Client: What surface does this nanobody cover on its target, the phosphopantetheine-binding protein from Paenibacillus?

The target sequence: MNRDQCKQQLLEVMRTKLNLHHIERLEEKMHLQEELRIDSVTLIQLLVYIELEMGYEVPDEDIEPSTFKTVEGLIDFIATLERNDLHQVSVQSNTEDKQ

The starting nanobody: EVQLVESGGGLVQAGDSLRLSCTASGRRYGRRNRAWFRQAPGKEREFVSVIRMKKGRTDYADSVRGRFSISADSAKNTVYLQMNSLKPEDTAVYYCAVVLLFGPDRAELESGVSHWGQGTQVTVSS

Computed backbone of the complex, before any changes:
């Protein structure tokens, strides 16, 4: 996974799904709560959209939102996740199989 | 995507029992956590019960603990809410939900919901 692509996808989710229009760009050193004003409720919602919109399988156990302090930490977490099979199947069916 | 279909609602007398069912279509989310919420007229939607499908753990709102019981049939991707000793205060639309994540407090319970059913009406008369 490309970290710049991950930042861009995260920015898109933050702006379009969470309506965080004050966020115009992401830098890895930025703090989620103090700089981006993402509270714990919003962070839970962001993790849900990481699965639904970005195509990752987010674990449903033992995730504490307070452990994510920076954009870098969030990207590192995403790098540990597996990809969503349903998302991948949809892409493959669009790549054409004329058989 | 997943679709959630609730059934089993209806009109009953105080003290009666009802069993609600929630069946998930789609293989992906059938093993995720499933919850029941309810919304009475003029009130905010509130948590009722949840089952963690992988671990089998359950939890309940204090207002229903001891009266309601949540269970699952994983082979059918179906979750049940057995509601005993119903009271007029239990009158509400009951919603099934897929919960991907749990927050540490009540305000975060709905924030981790990924999919909602359309709801089933339960009316308990005096």
């Amino acid at each position: 996974m490309n970290r710049d692509q991950c930042k861009q996808q995260l920015l898109e989710v933050m702006r379009t799904k969470l309506n965080l229009h004050h966020i115009e760009r992401l830098e890895e050193k930025m703090h989620l709560q103090e700089e981006l004003r993402i509270d714990s409720v919003t962070l839970i919602q962001l993790l849900v959209y990481i699965e639904l919109e970005m195509g990752y399988e987010v674990p449903d156990e033992d995730i504490e939102p307070s452990t994510f302090k920076t954009v870098e930490g969030l990207i590192d977490f995403i790098a540990t996740l597996e990809r969503n099979d349903l998302h991948q199947v949809s892409v493959q069916s669009n790549t054409e199989d004329k058989q | 995507e997943v679709q959630l279909v609730e059934s089993g609602g209806g009109l009953v007398q105080a003290g009666d029992s009802l069993r609600l069912s929630c069946t998930a279509s789609g293989r992906r989310y059938g093993r995720r956590n499933r919850a029941w919420f309810r919304q009475a007229p003029g009130k905010e939607r509130e948590f009722v019960s949840v089952i963690r499908m992988k671990k089998g753990r359950t939890d309940y709102a204090d207002s229903v603990r001891g009266r309601f019981s949540i269970s699952a049939d994983s082979a059918k991707n179906t979750v049940y809410l057995q509601m005993n000793s119903l009271k007029p205060e239990d009158t509400a639309v009951y919603y099934c939900a897929v919960v991907l994540l749990f927050g540490p407090d009540r305000a975060e319970l709905e924030s981790g919901v990924s999919h909602w059913g359309q709801g089933t009406q339960v009316t308990v008369s005096s």

Consultant: It covers a largely hydrophobic helix face, from target Ser40 to Leu52, and a neighbouring acidic loop. Numbering is sequential along each chain, without an antibody scheme. Every structure and outcome we discuss is computed, not measured.

Client: Binder Ser111, in CDR3, rests against target Ile44. Does p.Ser111Ala raise, lower or preserve predicted binding?

Consultant: It raises it, and this variant becomes the working design. Ala111 still meets target Ile44, and shedding the hydroxyl probably suits that nonpolar neighbour. Binder Leu101 replaces Leu100 against target Val48, while binder Lys55 loses its salt bridge to target Glu61.

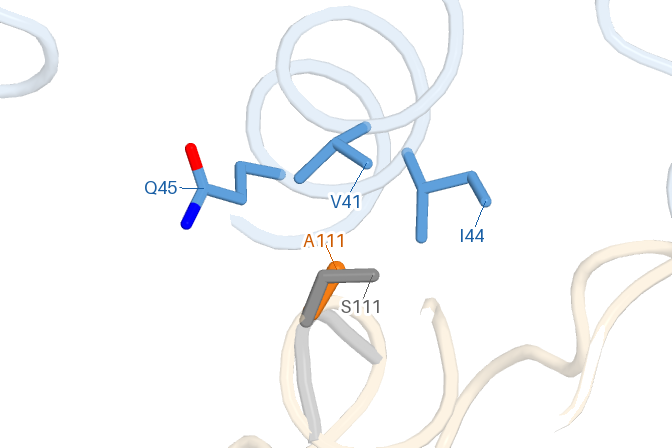
The p.Ser111Ala change, with the old side chain gray, the new one orange, and target Val41, Ile44 and Gln45 blue. These views use one predicted model apiece and draw its polar contacts as dashes; some don't hold up in repeat predictions, and the text doesn't count them.

Client: In CDR3, Phe102 shares a backbone hydrogen bond with target Ile63. What is the expected outcome of p.Phe102Ser?

Consultant: Binding is likely impaired relative to the working design. Ser102 only grazes target Glu61, and the backbone bond is gone. In this version of the loop, the ring may help position the main chain.

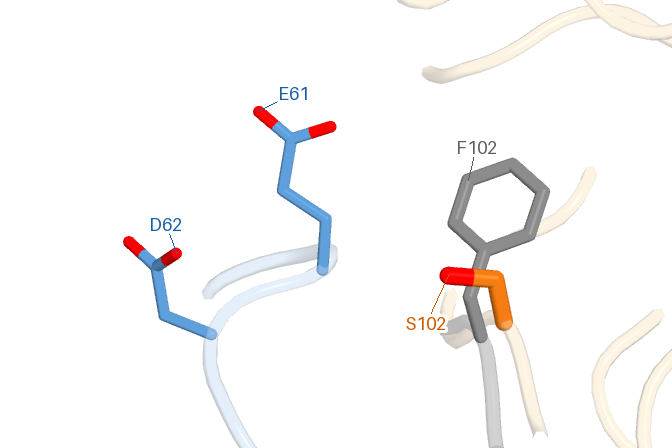
The p.Phe102Ser change beside target Glu61 and Asp62.

Client: Take p.Asn33Pro, p.Met53Leu and p.Gly112Ala together. CDR1's Asn33 hydrogen-bonds to target Asp60, CDR2's Met53 has no stable contact, and CDR3's Gly112 brushes target Ile44 and Val48. True or false: this variant outperforms the working design.

Consultant: False, it is predicted to underperform. The nanobody shifts, and its Pro33 lies against target Asp60 without the hydrogen bond. Binder Leu53 and Ala112 behave much like their predecessors. Proline's inability to donate that bond may matter, but no change is isolated.

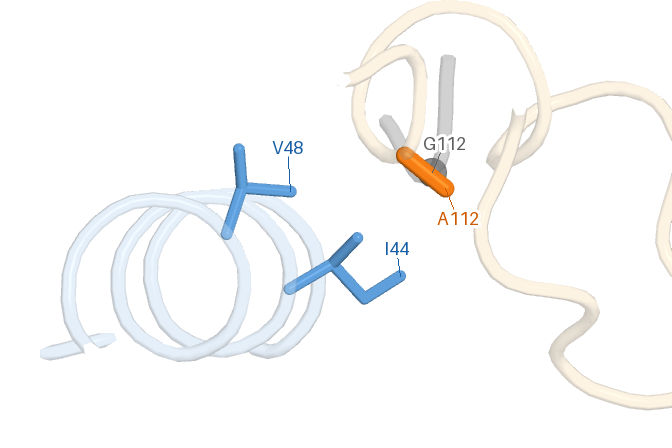
The p.Gly112Ala change beside target Ile44 and Val48.

Client: Arg31, in CDR1, has no lasting contact with the target. Claim: p.Arg31Thr makes a better binder. Agree or disagree?

Consultant: Disagree; modelled binding is worse. Thr31 skims target Asp60, and binder Leu100 replaces Leu101 against target Val48. The contacts explain little, though losing positive charge near an acidic loop could hurt.

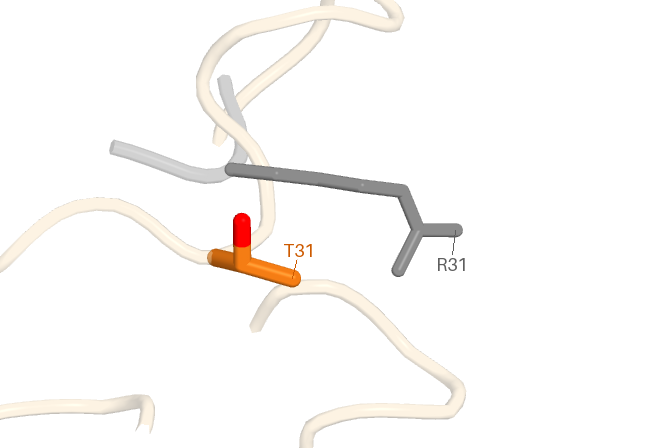
The p.Arg31Thr change, with no target residue near enough to draw.

Client: CDR1's Arg32 forms a salt bridge with target Glu51 and a hydrogen bond to target Val58's backbone. In CDR3, Phe102 bonds to target Ile63, and Glu108 hydrogen-bonds to target Ser40 while touching target Val41. Would p.Arg32Tyr, p.Phe102Gln and p.Glu108Trp together disrupt binding?

Consultant: Yes, predicted binding is severely disrupted, and no reliable bound arrangement emerges. Removing polar anchors is a plausible cause, but the blame cannot be divided.

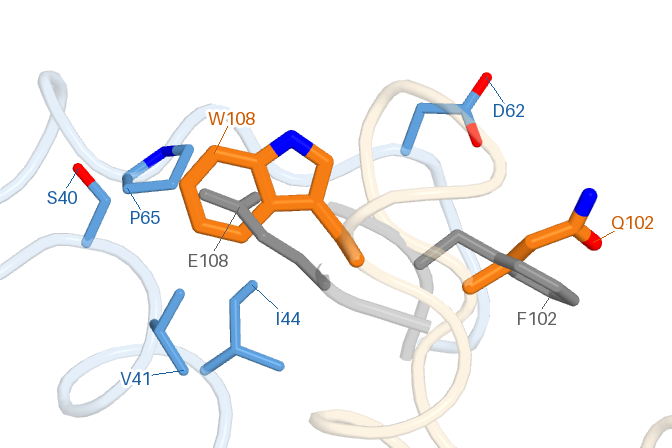
The p.Glu108Trp and p.Phe102Gln changes among target Ser40, Val41, Ile44, Asp62 and Pro65.

Client: Does p.Arg32Asn alone, replacing that partner of target Glu51 and Val58, raise, lower or preserve binding?

Consultant: It lowers predicted binding sharply. Asn32 holds no stable contact, presumably because it is uncharged and too short to span the gap.

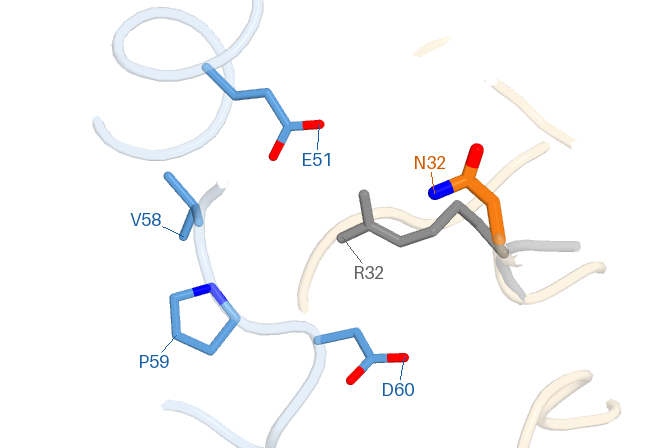
The p.Arg32Asn change with target Glu51, Val58, Pro59 and Asp60.

Client: CDR3's Val113 only grazes target Val48. What do you expect from p.Val113Phe?

Consultant: Binding is likely far weaker, and the nanobody cannot be placed with confidence. The ring may crowd the loop out of shape, although no contacts are available to confirm that.

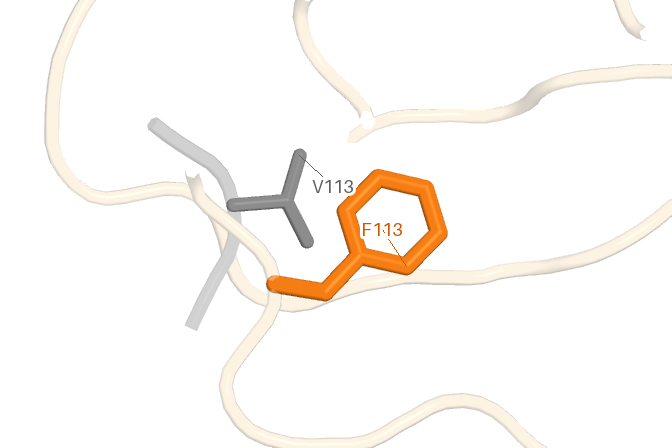
The p.Val113Phe change, with no target residue within drawing range.

Client: Ser114, in CDR3, sits against target Leu52. True or false: p.Ser114Asp outperforms the working design.

Consultant: False, it is computed to fall far behind. Asp114 puts a negative charge near target Glu51, suggesting repulsion. Binder Leu100 also loses contact with that glutamate, binder Leu101 with target Val48, and binder Arg28 its hydrogen bond to target Asn84.

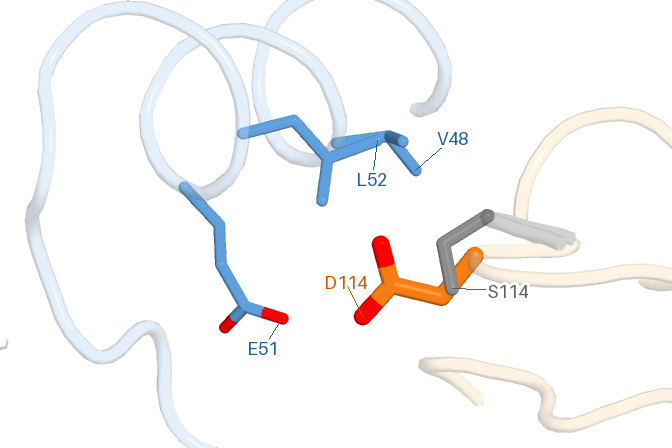
The p.Ser114Asp change beside target Val48, Glu51 and Leu52.

Client: Consider p.Leu101Phe, p.Phe102Ser and p.Gly103Val in CDR3. Leu101 contacts target Leu47, Val48, Val58 and Ile63; binder Phe102 bonds to target Ile63; binder Gly103 brushes target Ile44 and Ile63. Claim: this variant binds better. Agree or disagree?

Consultant: Agree, it is predicted to bind better, and all three changes enter the working design. Phe101 keeps the leucine's partners and adds target Ile44 and Asp60. Binder Ser102 makes backbone hydrogen bonds with target Glu61 and Ile63 and touches Asp62, while binder Val103 leans on target Ile44. Fuller hydrophobic packing probably helps, but the credit is shared. Serine at 102 fares worse alone, so its neighbours either offset or alter its effect.

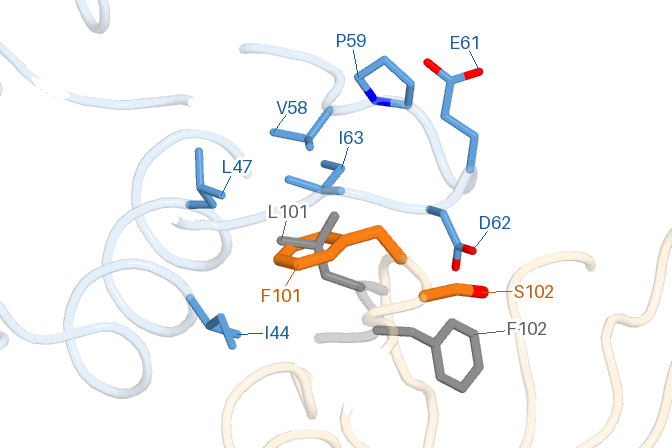
The p.Leu101Phe and p.Phe102Ser changes among target Ile44, Leu47, Val58, Glu61, Asp62 and Ile63.

Client: Also in CDR3, Leu100 meets target Val48 and Glu51; binder Glu108 engages target Ser40, Val41 and Ile44; binder Gly112 skims target Ile44 and Val48. Do p.Leu100Lys, p.Glu108Leu and p.Gly112Met together raise, lower or preserve binding?

Consultant: They greatly lower predicted binding, leaving no trustworthy model of the complex. A charge on a nonpolar patch, a lost hydrogen bond and added bulk could each contribute.

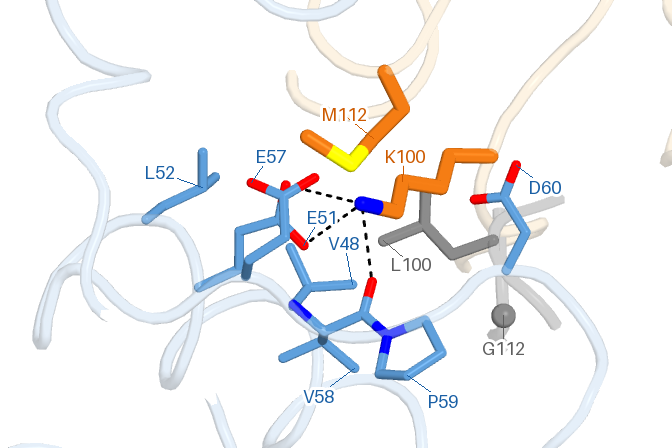
The p.Leu100Lys and p.Gly112Met changes with target Val48, Glu51, Leu52 and Glu57 through Asp60.

Client: CDR1's Arg28 hydrogen-bonds to target Asn84 and lies against target Leu86. What is the expected outcome of p.Arg28Ile?

Consultant: Binding is likely much impaired. Ile28 finds no steady partner, and binder Lys54 loses its salt bridge to target Asp60, though binder Tyr29 now touches target Asn84. Isoleucine probably lacks the reach and polar tip this edge favors.

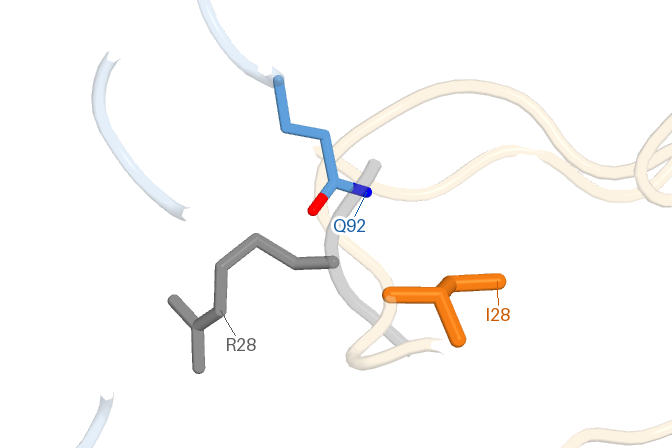
The p.Arg28Ile change near target Gln92, with the old binder laid onto the new pose.

Client: Binder Glu108 bonds to target Ser40 and rests on target Val41 and Ile44. True or false: p.Glu108Gln outperforms the working design.

Consultant: False, its predicted binding is far poorer. Gln108 keeps target Ser40 and Ile44 but loses Val41. Hydrogen bonds from binder Arg28 to target Asn84 and from binder Arg52 to target Asp60's backbone also go. Since the shape hardly changes, the charge may be what matters.

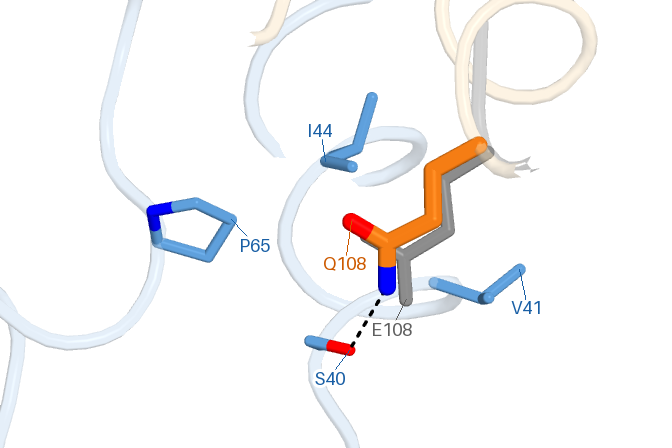
The p.Glu108Gln change with target Ser40, Val41, Ile44 and Pro65.

Client: Binder Gly112 lightly touches target Ile44 and Val48. Claim: p.Gly112Ala alone makes a better binder. Agree or disagree?

Consultant: Agree, modelled binding improves, and it joins the working design. Ala112 makes the same light contacts, and binder Arg52 loses its bond to target Asp60, so contacts don't explain the gain. Alanine may steady the loop. Its earlier failure may reflect the accompanying changes or the different CDR3.

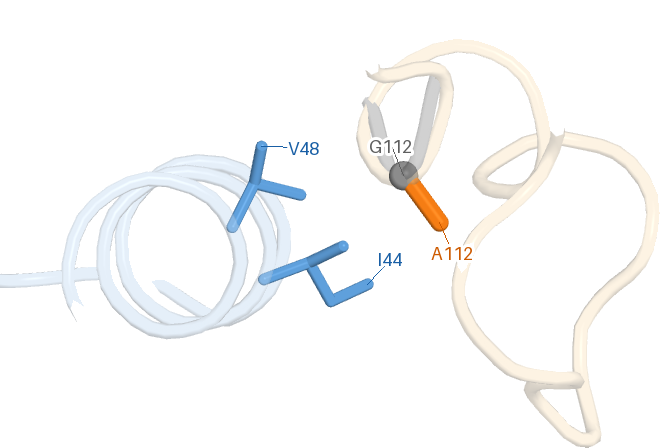
The p.Gly112Ala change facing target Ile44 and Val48.

Client: Binder Arg28 now only brushes target Asn84, Asp85 and Leu86; binder Glu108 still engages target Ser40, Val41 and Ile44; CDR3's His115 grazes target Leu52. Would p.Arg28Asn, p.Glu108Phe and p.His115Tyr together disrupt binding?

Consultant: Yes, heavily, according to the prediction. Asn28 has no stable contact, Phe108 touches the same target residues without the hydrogen bond, and Tyr115 settles against target Leu52. Packing apparently cannot replace the polar groups, though individual effects remain unresolved.

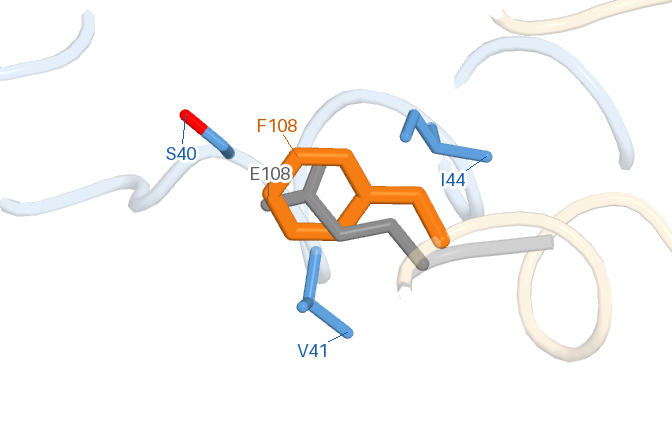
The p.Glu108Phe change beside target Ser40, Val41 and Ile44.

Client: Binder Ser102 makes backbone bonds with target Glu61 and Ile63 and touches Asp62. Does p.Ser102Thr raise, lower or preserve binding?

Consultant: It roughly preserves predicted binding, so the working design keeps serine. Thr102 retains the bond to target Ile63 and trades target Glu61 for hydrogen bonds to Asp62, which also gains a salt bridge from binder Arg106. These exchanges seem to balance.

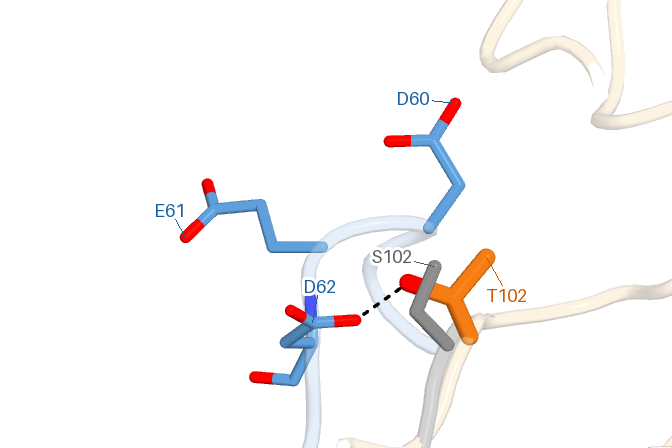
The p.Ser102Thr change with target Asp60, Glu61 and Asp62.

Client: Binder Arg32 still links target Glu51 and the backbone of Val58. What do you expect from p.Arg32Lys?

Consultant: Binding is likely impaired. Lys32 keeps both interactions, so the contacts alone don't say why. Arginine's broad, flat tip may serve both partners with better geometry, while the retained charge could explain a milder loss than with asparagine.

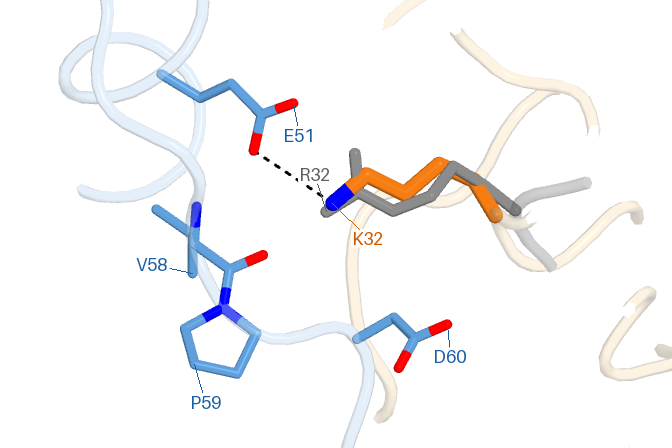
The p.Arg32Lys change with target Glu51, Val58, Pro59 and Asp60.

Client: CDR3's Pro104 rests on target Glu64. True or false: p.Pro104Met outperforms the working design.

Consultant: False, it is expected to underperform. Met104 touches target Asp62 and Glu64 and adds a backbone bond with target Ile63. Target Asp60 gains a hydrogen bond from binder Asn33 but loses binder Phe101. Proline's rigidity may be worth more than the added contacts.

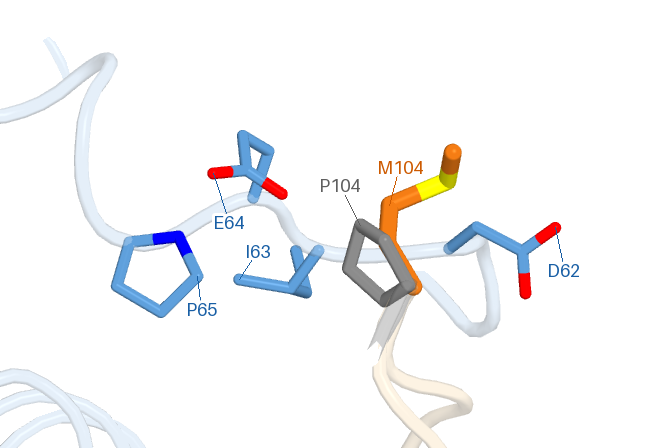
The p.Pro104Met change beside target Asp62 through Pro65.

Client: Take that same proline against target Glu64. Claim: p.Pro104Leu makes a better binder. Agree or disagree?

Consultant: Disagree; computed binding is worse. Leu104 also reaches target Asp62 and Glu64, again suggesting that a constrained backbone suits this acidic spot better than a larger hydrophobic side chain.

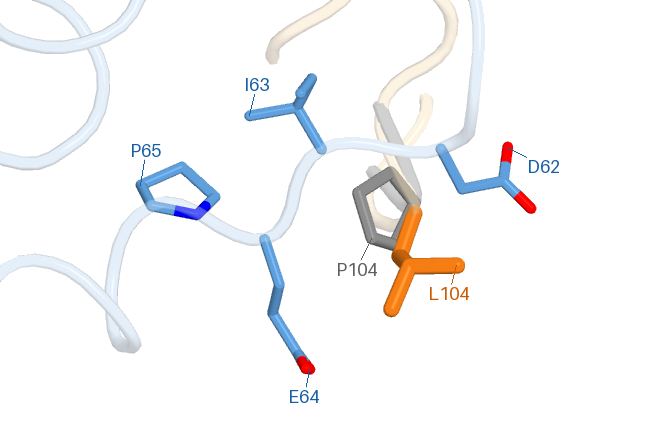
The p.Pro104Leu change beside target Asp62 through Pro65.

Client: Which design is best overall?

Consultant: The one carrying p.Leu101Phe, p.Phe102Ser, p.Gly103Val, p.Ser111Ala and p.Gly112Ala. It is predicted to bind far better than the start, with a confidently modelled interface.

Its sequence: EVQLVESGGGLVQAGDSLRLSCTASGRRYGRRNRAWFRQAPGKEREFVSVIRMKKGRTDYADSVRGRFSISADSAKNTVYLQMNSLKPEDTAVYYCAVVLFSVPDRAELEAAVSHWGQGTQVTVSS

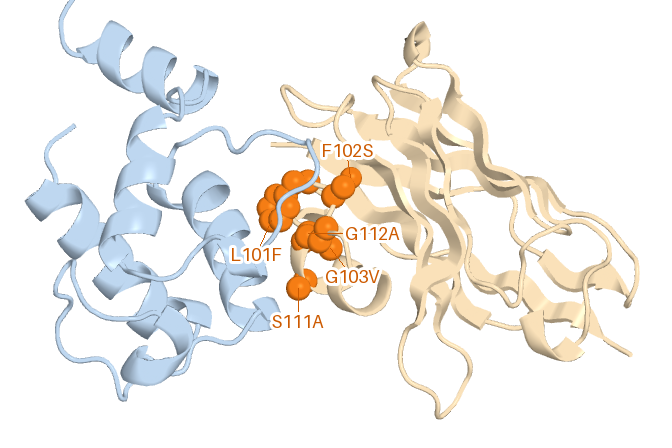
The whole final complex, with the target pale blue, the binder pale orange, and side chains differing from the start as orange spheres.

Client: What does this target want from a binder?

Consultant: The predictions favor a hydrophobic centre with polar anchors around it. Binder Phe101 spreads over target Ile44, Leu47, Val48, Val58 and Ile63, flanked by nonpolar binder Leu100 and Val103, with small alanines at 111 and 112. In that setting, serine or threonine at binder 102 pairs with the target loop's backbone, and proline is preferred at 104.

For anchors, they favor binder Arg32 against target Glu51 and Val58, and binder Glu108 against target Ser40; even close chemical relatives fare worse. Binder Arg52 and Lys54 form salt bridges with target Asp62 and Asp60, respectively, and binder Arg28 and Arg31 seem worth keeping despite sparse contacts.

They argue against stripping CDR1 of its arginines, putting a bulky ring at binder 113, or placing negative charge at binder 114, near target Glu51.